# Side-chain replacements in a minibinder for a MoaF-like protein

The target is a MoaF-like domain-containing protein from Myroides.

Target sequence: MPYNYRTMNNKIIIASLAIALSVGACQSKTEKESTSSEILESTSASHTSTLIGHKAEIQFPEMKATIEYTSTDTLHWSTVGENGAVNEGDEKMSYKALGEDLHFLNWIEQDGFTVSQIINTKTGEVTAFWSYNGADQKRESQFVTGTFRLID

Starting binder: MKILAHKNKGDTVTITFRDDDGKKYELRVPAEELASSGYNAHDTSALEQFVEAVLKNPPEGSELEEV

Predicted starting complex, target first:
Amino acid sequence: MPYNYRTMNNKIIIASLAIALSVGACQSKTEKESTSSEILESTSASHTSTLIGHKAEIQFPEMKATIEYTSTDTLHWSTVGENGAVNEGDEKMSYKALGEDLHFLNWIEQDGFTVSQIINTKTGEVTAFWSYNGADQKRESQFVTGTFRLID
Amino acid sequence: MKILAHKNKGDTVTITFRDDDGKKYELRVPAEELASSGYNAHDTSALEQFVEAVLKNPPEGSELEEV
């Protein structure tokens, strides 16, 4: 009773192609899907380098942040607060390249401040959805828009 | 008091502040204390209230150091 199908799936991929008991059209589709899948994976991996490994400034009307995108699942942020306070944090994030220039980043800070953020590295447009504890300690949320600029 | 900085790293939050006498301190607290507090650390007034509460009743694992 194997309960780890993922380890066996490399072999299953080859077995799926063995269904090519059918006509050559099925074989052509299989080859096209394989080739398309390899191209998509290679393209997606190369898309991460336009953001990951870089340092940037993001300016919102509400705040300015300097962010280092240290890996596909980590970042370091720094801000200057209203009273001149200098704040910073290390975050574990969930990251996905949505295309050549679009990056989707998600993280939860230690106080529950939560960010979902889309960065367009070609246009510099940033859209984020923030969720946080408001002044009455009730959850609040808002869309914010800003600009992204590489500074390394 | 005046909040000078907060820093999130690992399981610890470090808050740097200056008291009314001008003395500077670092307060280190377990991150879980901030997470359960209901305060937004990006709101300076809320962070001041959190620090005052911690100083009045220090949770286990907190440390205060004059710097």

None of these binders has been made or tested, so all the structures and binding effects described here are predictions.

## 1. L4F

With L4F, predicted binding is weaker, and the starting design remains the reference. Position 4, in the binder's first strand, makes a backbone hydrogen bond with target V86 whether it holds leucine or phenylalanine. The ring adds bulk without a new interaction, though the contacts don't show why that should cost anything.

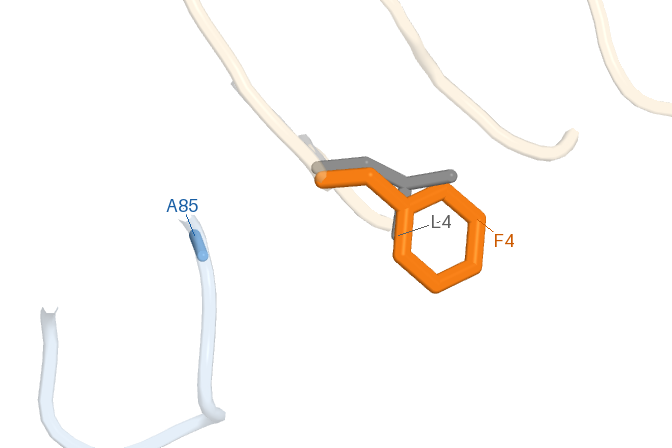
L4F beside target A85, with the old side chain in gray, the new one in orange and target residues in blue. In every panel, a dashed line is a polar contact in that particular model; the discussion ignores those that don't recur across predictions.

## 2. A5V

A5V is expected to hurt and is dropped. The first-strand alanine only grazes target A85, V86 and N87, and valine just brushes V86 and E88. Next door, binder H6 trades its backbone hydrogen bond to target N87 for one with V86. A branched side chain may nudge the way the binder and target strands line up.

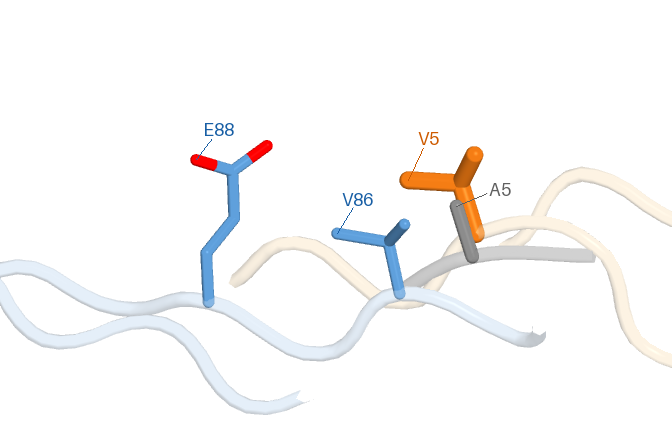
A5V with target V86 and E88, the old binder superposed on the new pose.

## 3. S37H

Predicted binding is much weaker with S37H, so serine stays. It sits in the binder's first helix, in faint contact with target Q137. The histidine variant has no reliable bound pose, so its contacts can't be read. The larger ring may not suit this part of the helix, but that is a guess.

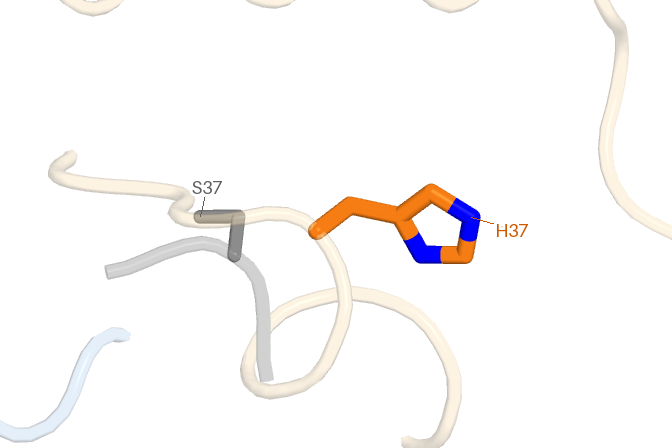
S37H, with the variant superposed on the earlier pose and no target residue near enough to draw.

## 4. V13E

V13E is expected to hurt a great deal and is discarded. Both side chains barely reach target Q110 from the binder's second strand. The visible change is at binder H6, which loses its hydrogen bonds and packing with target N87 and gains a backbone bond with V86. Putting a charge in place of a strand-friendly hydrophobic residue may unsettle the binder's own sheet.

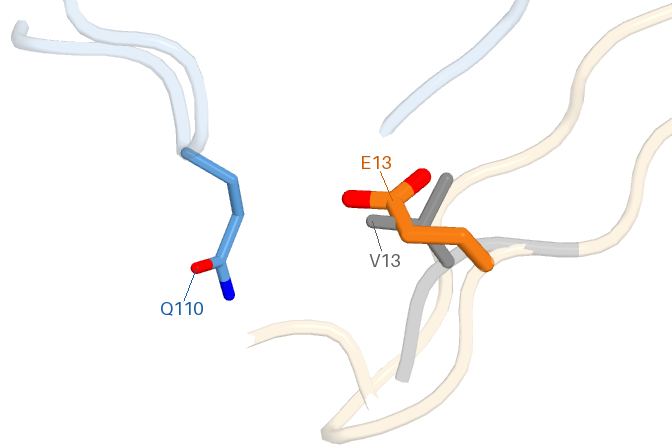
V13E next to target Q110.

## 5. K7E

For K7E, predicted binding is far weaker, and the reference keeps its lysine. This first-strand residue lies against target E88. Glutamate packs there too, but brings a negative charge close to another. Repulsion is the likely cause, and the backbone bond gained between binder H6 and target V86 doesn't offset it.

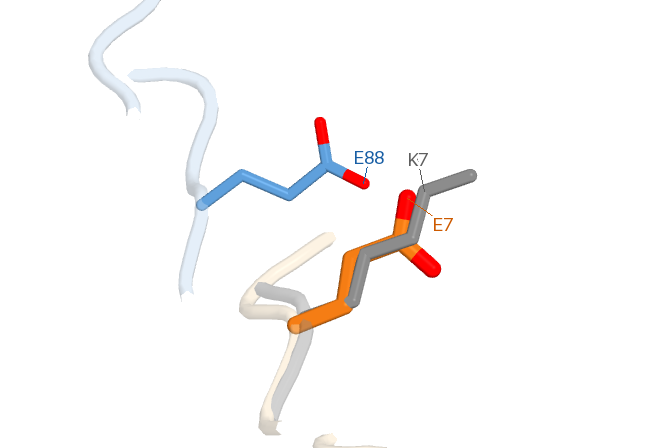
K7E next to target E88.

## 6. H42F

H42F is expected to hurt badly and is not kept. From a binder loop, histidine packs against target W77 and F113 while hydrogen bonding to E109. With phenylalanine, no dependable pose emerges. Its ring could suit the aromatic neighbours but cannot donate a hydrogen bond to the carboxylate, which suggests this spot needs polarity as well.

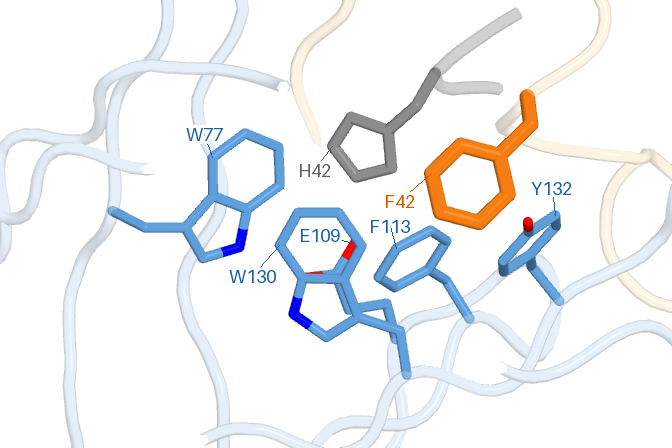
H42F among target W77, E109, F113, W130 and Y132, the variant superposed on the earlier pose.

## 7. A5G

With A5G, predicted binding is stronger, and this variant becomes the reference. Glycine grazes target A85, V86 and N87 just as alanine does. The gains come elsewhere: binder N8 forms hydrogen bonds to target E91 and Q110, and binder N40 forms one to the backbone of target N133. Taken with A5V, this suggests that less bulk at position 5 lets the binder settle more comfortably.

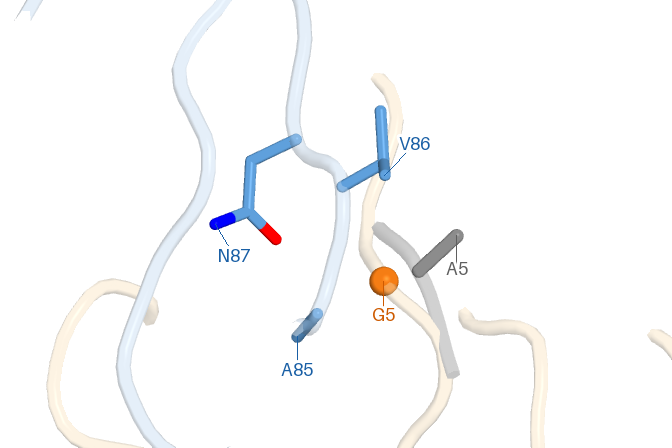
A5G alongside target A85, V86 and N87.

## 8. N8Q

N8Q leaves predicted binding about the same, so asparagine stays. Both first-strand amides keep backbone bonds with target E88 and D90 and pack against Q110. The longer glutamine bonds to the Q110 backbone in place of asparagine's bonds to E91 and Q110. Binder H6 gains a backbone bond with target V86, while binder N40 loses its bond to target N133. These exchanges seem to balance out.

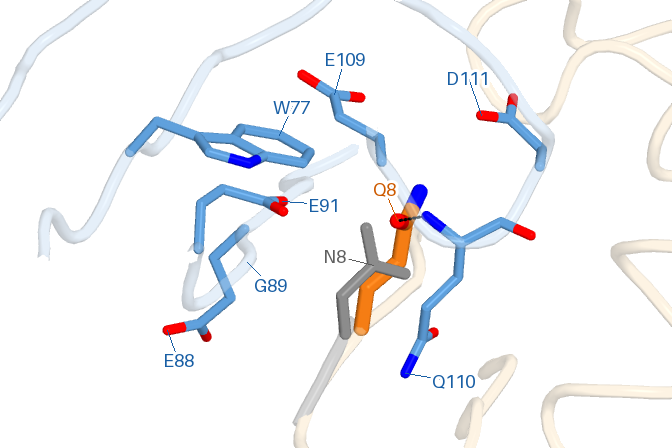
N8Q among target W77, E88, G89, E91, E109, Q110 and D111.

## 9. N40F

N40F is expected to hurt severely and is set aside. The loop asparagine packs against target N133 and hydrogen bonds to its backbone, whereas phenylalanine lies against target F113 and Y132. Binder A35 gains packing on target D111, but binder N8, V13 and A41 lose contacts with target E91, Q110 and D111, respectively. Aromatic packing appears a poor trade for the polar fit.

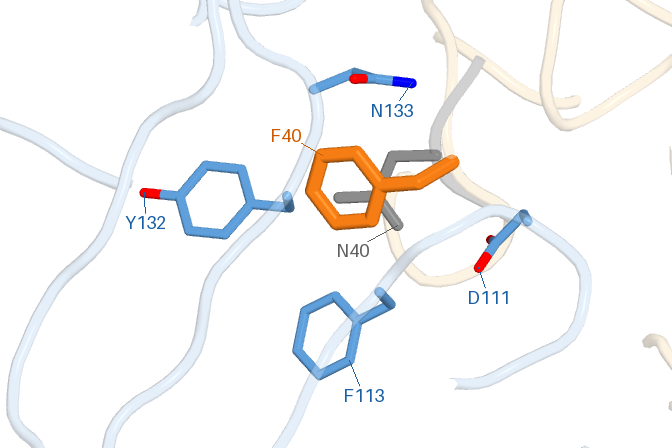
N40F with target D111, F113, Y132 and N133.

## 10. A35N

A35N is expected to make little difference, and the reference is unchanged. In the first helix, alanine scarcely meets target Q110 and D111. Asparagine packs against D111 and hydrogen bonds to the backbone of target G112. That may yield no net gain because the amide gives up bonds to water and favors a helix less than alanine does.

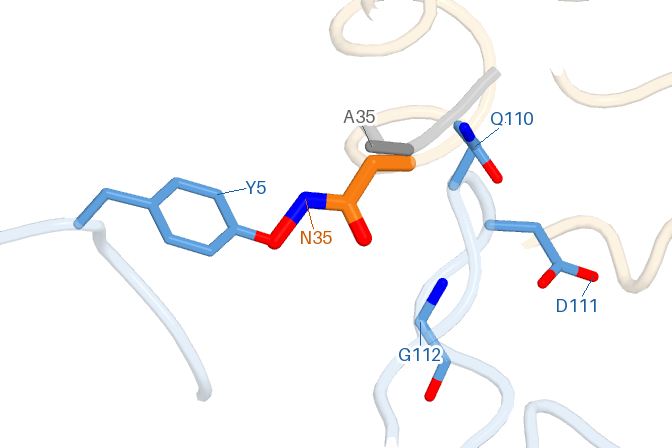
A35N near target Y5, Q110, D111 and G112.

## 11. L34A

Predicted binding is much weaker after L34A, which is dropped. This first-helix leucine rests on target D111, while alanine makes no lasting contact and the pose shifts. Binder N8 loses its bonds to target E91 and Q110, and binder A31 stops packing on Q110. New contacts from binder H6 to target W77 and V86, and from binder K9 to target D90, don't compensate. Leucine's bulk probably helps seat the helix.

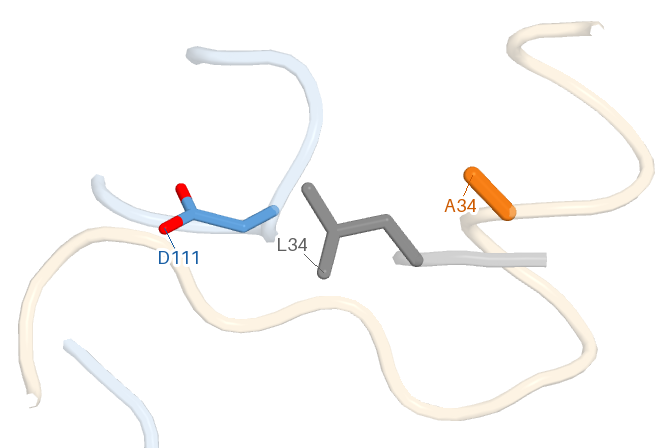
L34A beside target D111.

## 12. Y39F

With Y39F, predicted binding is essentially unchanged, and tyrosine is retained. The loop tyrosine packs against target Q137, while phenylalanine only skims target D111, N133 and Q137. Neither the hydroxyl nor the closer packing seems to matter much.

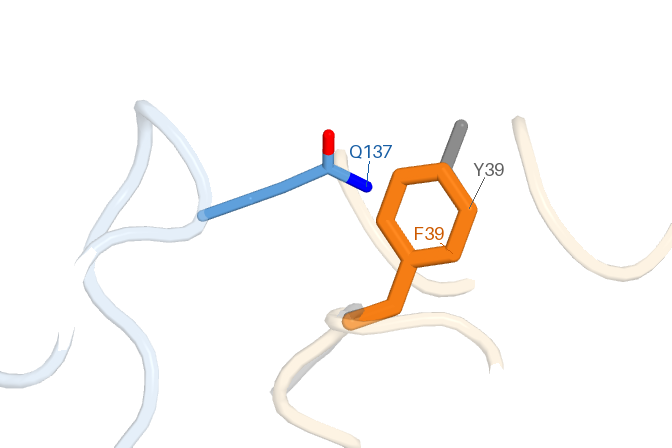
Y39F beside target Q137.

## 13. A35P

A35P is expected to hurt considerably and is not carried forward. Alanine's light contact with target Q110 and D111 disappears. In the following loop, binder N40 lets go of target N133 and binder A41 stops packing on target D111, though binder Y39 now packs there. Since asparagine is tolerated at position 35, the likely problem is proline's missing backbone NH and rigid ring, which can distort a helix.

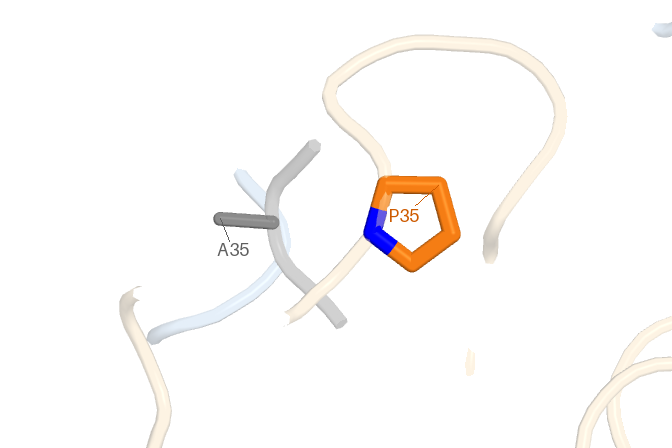
A35P, with the old binder superposed on the new pose and no target residue close enough to show.

## 14. L34Y

L34Y makes predicted binding far weaker, so leucine stays. Tyrosine still packs against target D111, but the hydrogen bonds from binder N8 to target E91 and from binder N40 to target N133 are lost. Binder H6 gains a backbone bond with target V86. With alanine also faring poorly, this helix position appears to need something close to leucine's size and shape.

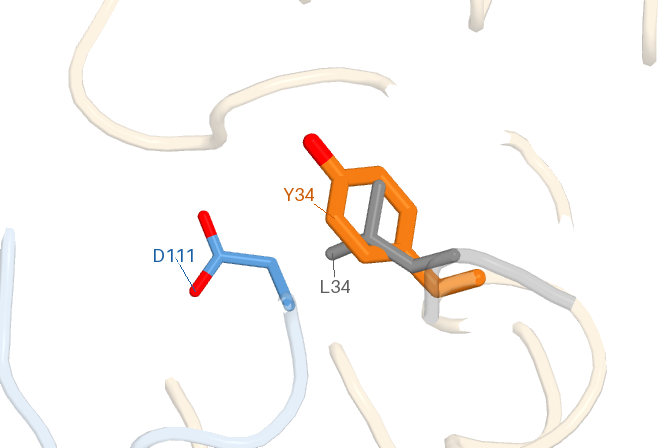
L34Y beside target D111, the old binder superposed on the new pose.

## 15. A31F

A31F is expected to hurt a lot and is discarded. Either residue packs against target Q110 from the first helix. With the ring present, however, binder N8 loses its packing on Q110 and its bonds to Q110 and E91, while binder G38 gains a backbone bond to target N133. Phenylalanine plausibly crowds N8 away from their shared partner.

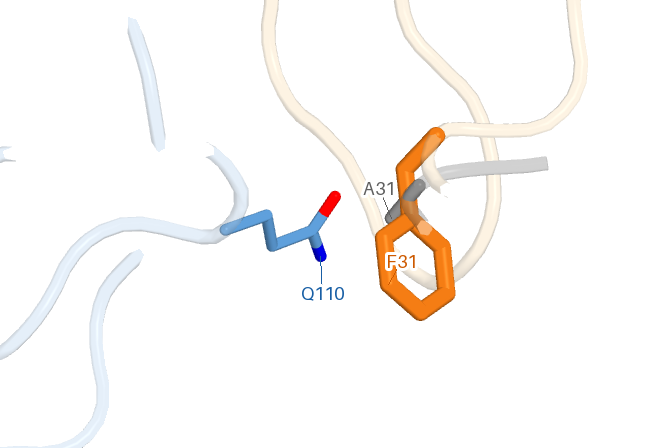
A31F against target Q110.

## 16. D43L

Predicted binding is stronger with D43L, which joins A5G in the reference. The loop aspartate has no consistent target contact, whereas leucine packs against target A135. Binder T44, in the second helix, gains backbone and side-chain hydrogen bonds to target E82, and binder G38 gains a backbone bond to target N133. Leucine suits alanine's nonpolar methyl group, and removing a negative charge may also ease the approach to E82.

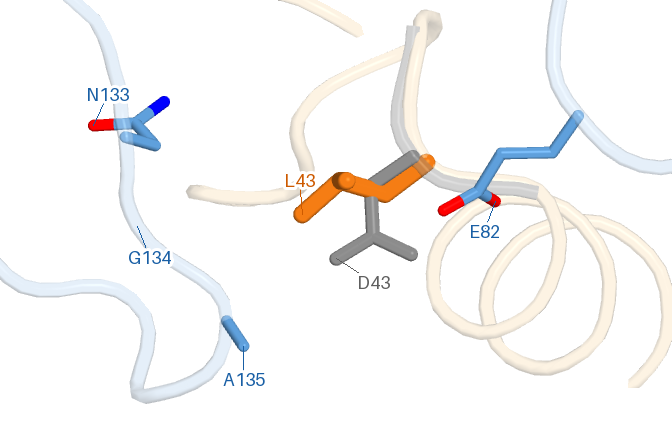
D43L with target E82, N133, G134 and A135.

## 17. H42K

H42K is expected to hurt, and histidine stays. Lysine forms a salt bridge with target E109 and keeps the packing on F113, but not on W77. Binder T44 loses its backbone bond and packing with target E82, although binder H6 and A35 gain backbone bonds with target V86 and Q110, respectively. Together with H42F, this suggests the site prefers a ring and a hydrogen bond donor in one side chain.

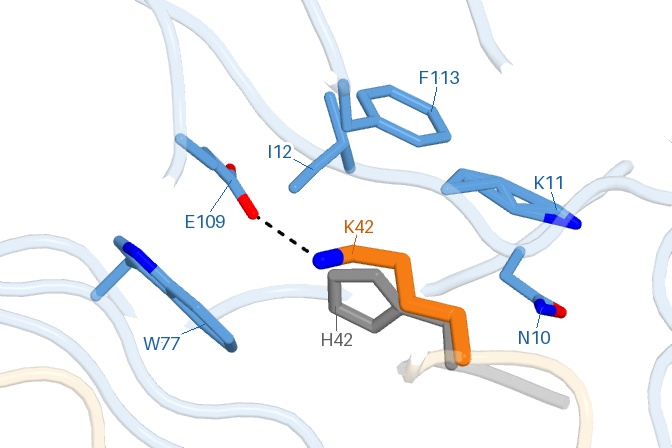
H42K with target N10, K11, I12, W77, E109 and F113, the old binder superposed on the new pose.

## 18. H6R

With H6R, predicted binding is much weaker, and the replacement is dropped. Arginine keeps the first strand's backbone bonds to target N87 and E88 and adds one with V86, but lacks histidine's side-chain bond and packing with N87. Binder N8, V13 and G38 also lose contacts with target E91, Q110 and N133, respectively. The compact ring seems to fit N87 in a way the long, flexible chain cannot.

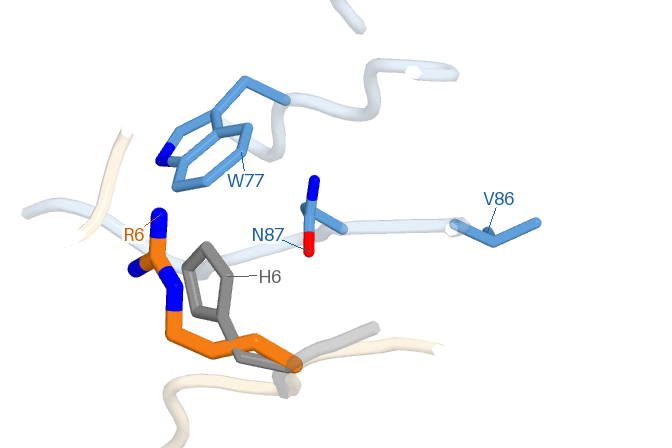
H6R with target W77, V86 and N87, the old binder superposed on the new pose.

## What the target wants from a binder

The best design carries A5G and D43L. Its predicted binding is much stronger than the starting design's, and its interface is modelled with confidence.

Final binder: MKILGHKNKGDTVTITFRDDDGKKYELRVPAEELASSGYNAHLTSALEQFVEAVLKNPPEGSELEEV

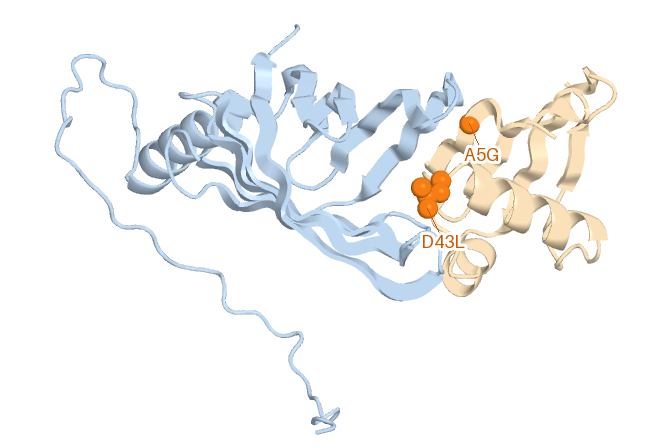
The final complex, with the target in pale blue, the binder in pale orange and the side chains that differ from the start as orange spheres.

The predictions favor a binder strand that pairs through the backbones of positions 4, 6 and 8 with target V86, E88 and D90. Along it, they prefer leucine over phenylalanine at 4, glycine at 5, histidine at 6 for target N87, and lysine over glutamate at 7 beside target E88. Either amide serves at 8.

Around target Q110 and D111, they favor valine over glutamate at binder position 13, a small residue at 31 and leucine at 34. Position 35 accepts alanine or asparagine, and 37 does better with serine than histidine.

In the binder loop, the preferred residues are asparagine at 40 for target N133, histidine at 42 for target W77, F113 and E109, and leucine at 43 for target A135, with binder T44 bonding to target E82. Either tyrosine or phenylalanine suits position 39.

The computed results argue against acidic residues at binder positions 7, 13 and 43, proline at 35, and bulky rings at 31, 34 and 40. An added hydrogen bond or salt bridge is no assurance of stronger predicted binding, especially when other contacts are lost with it.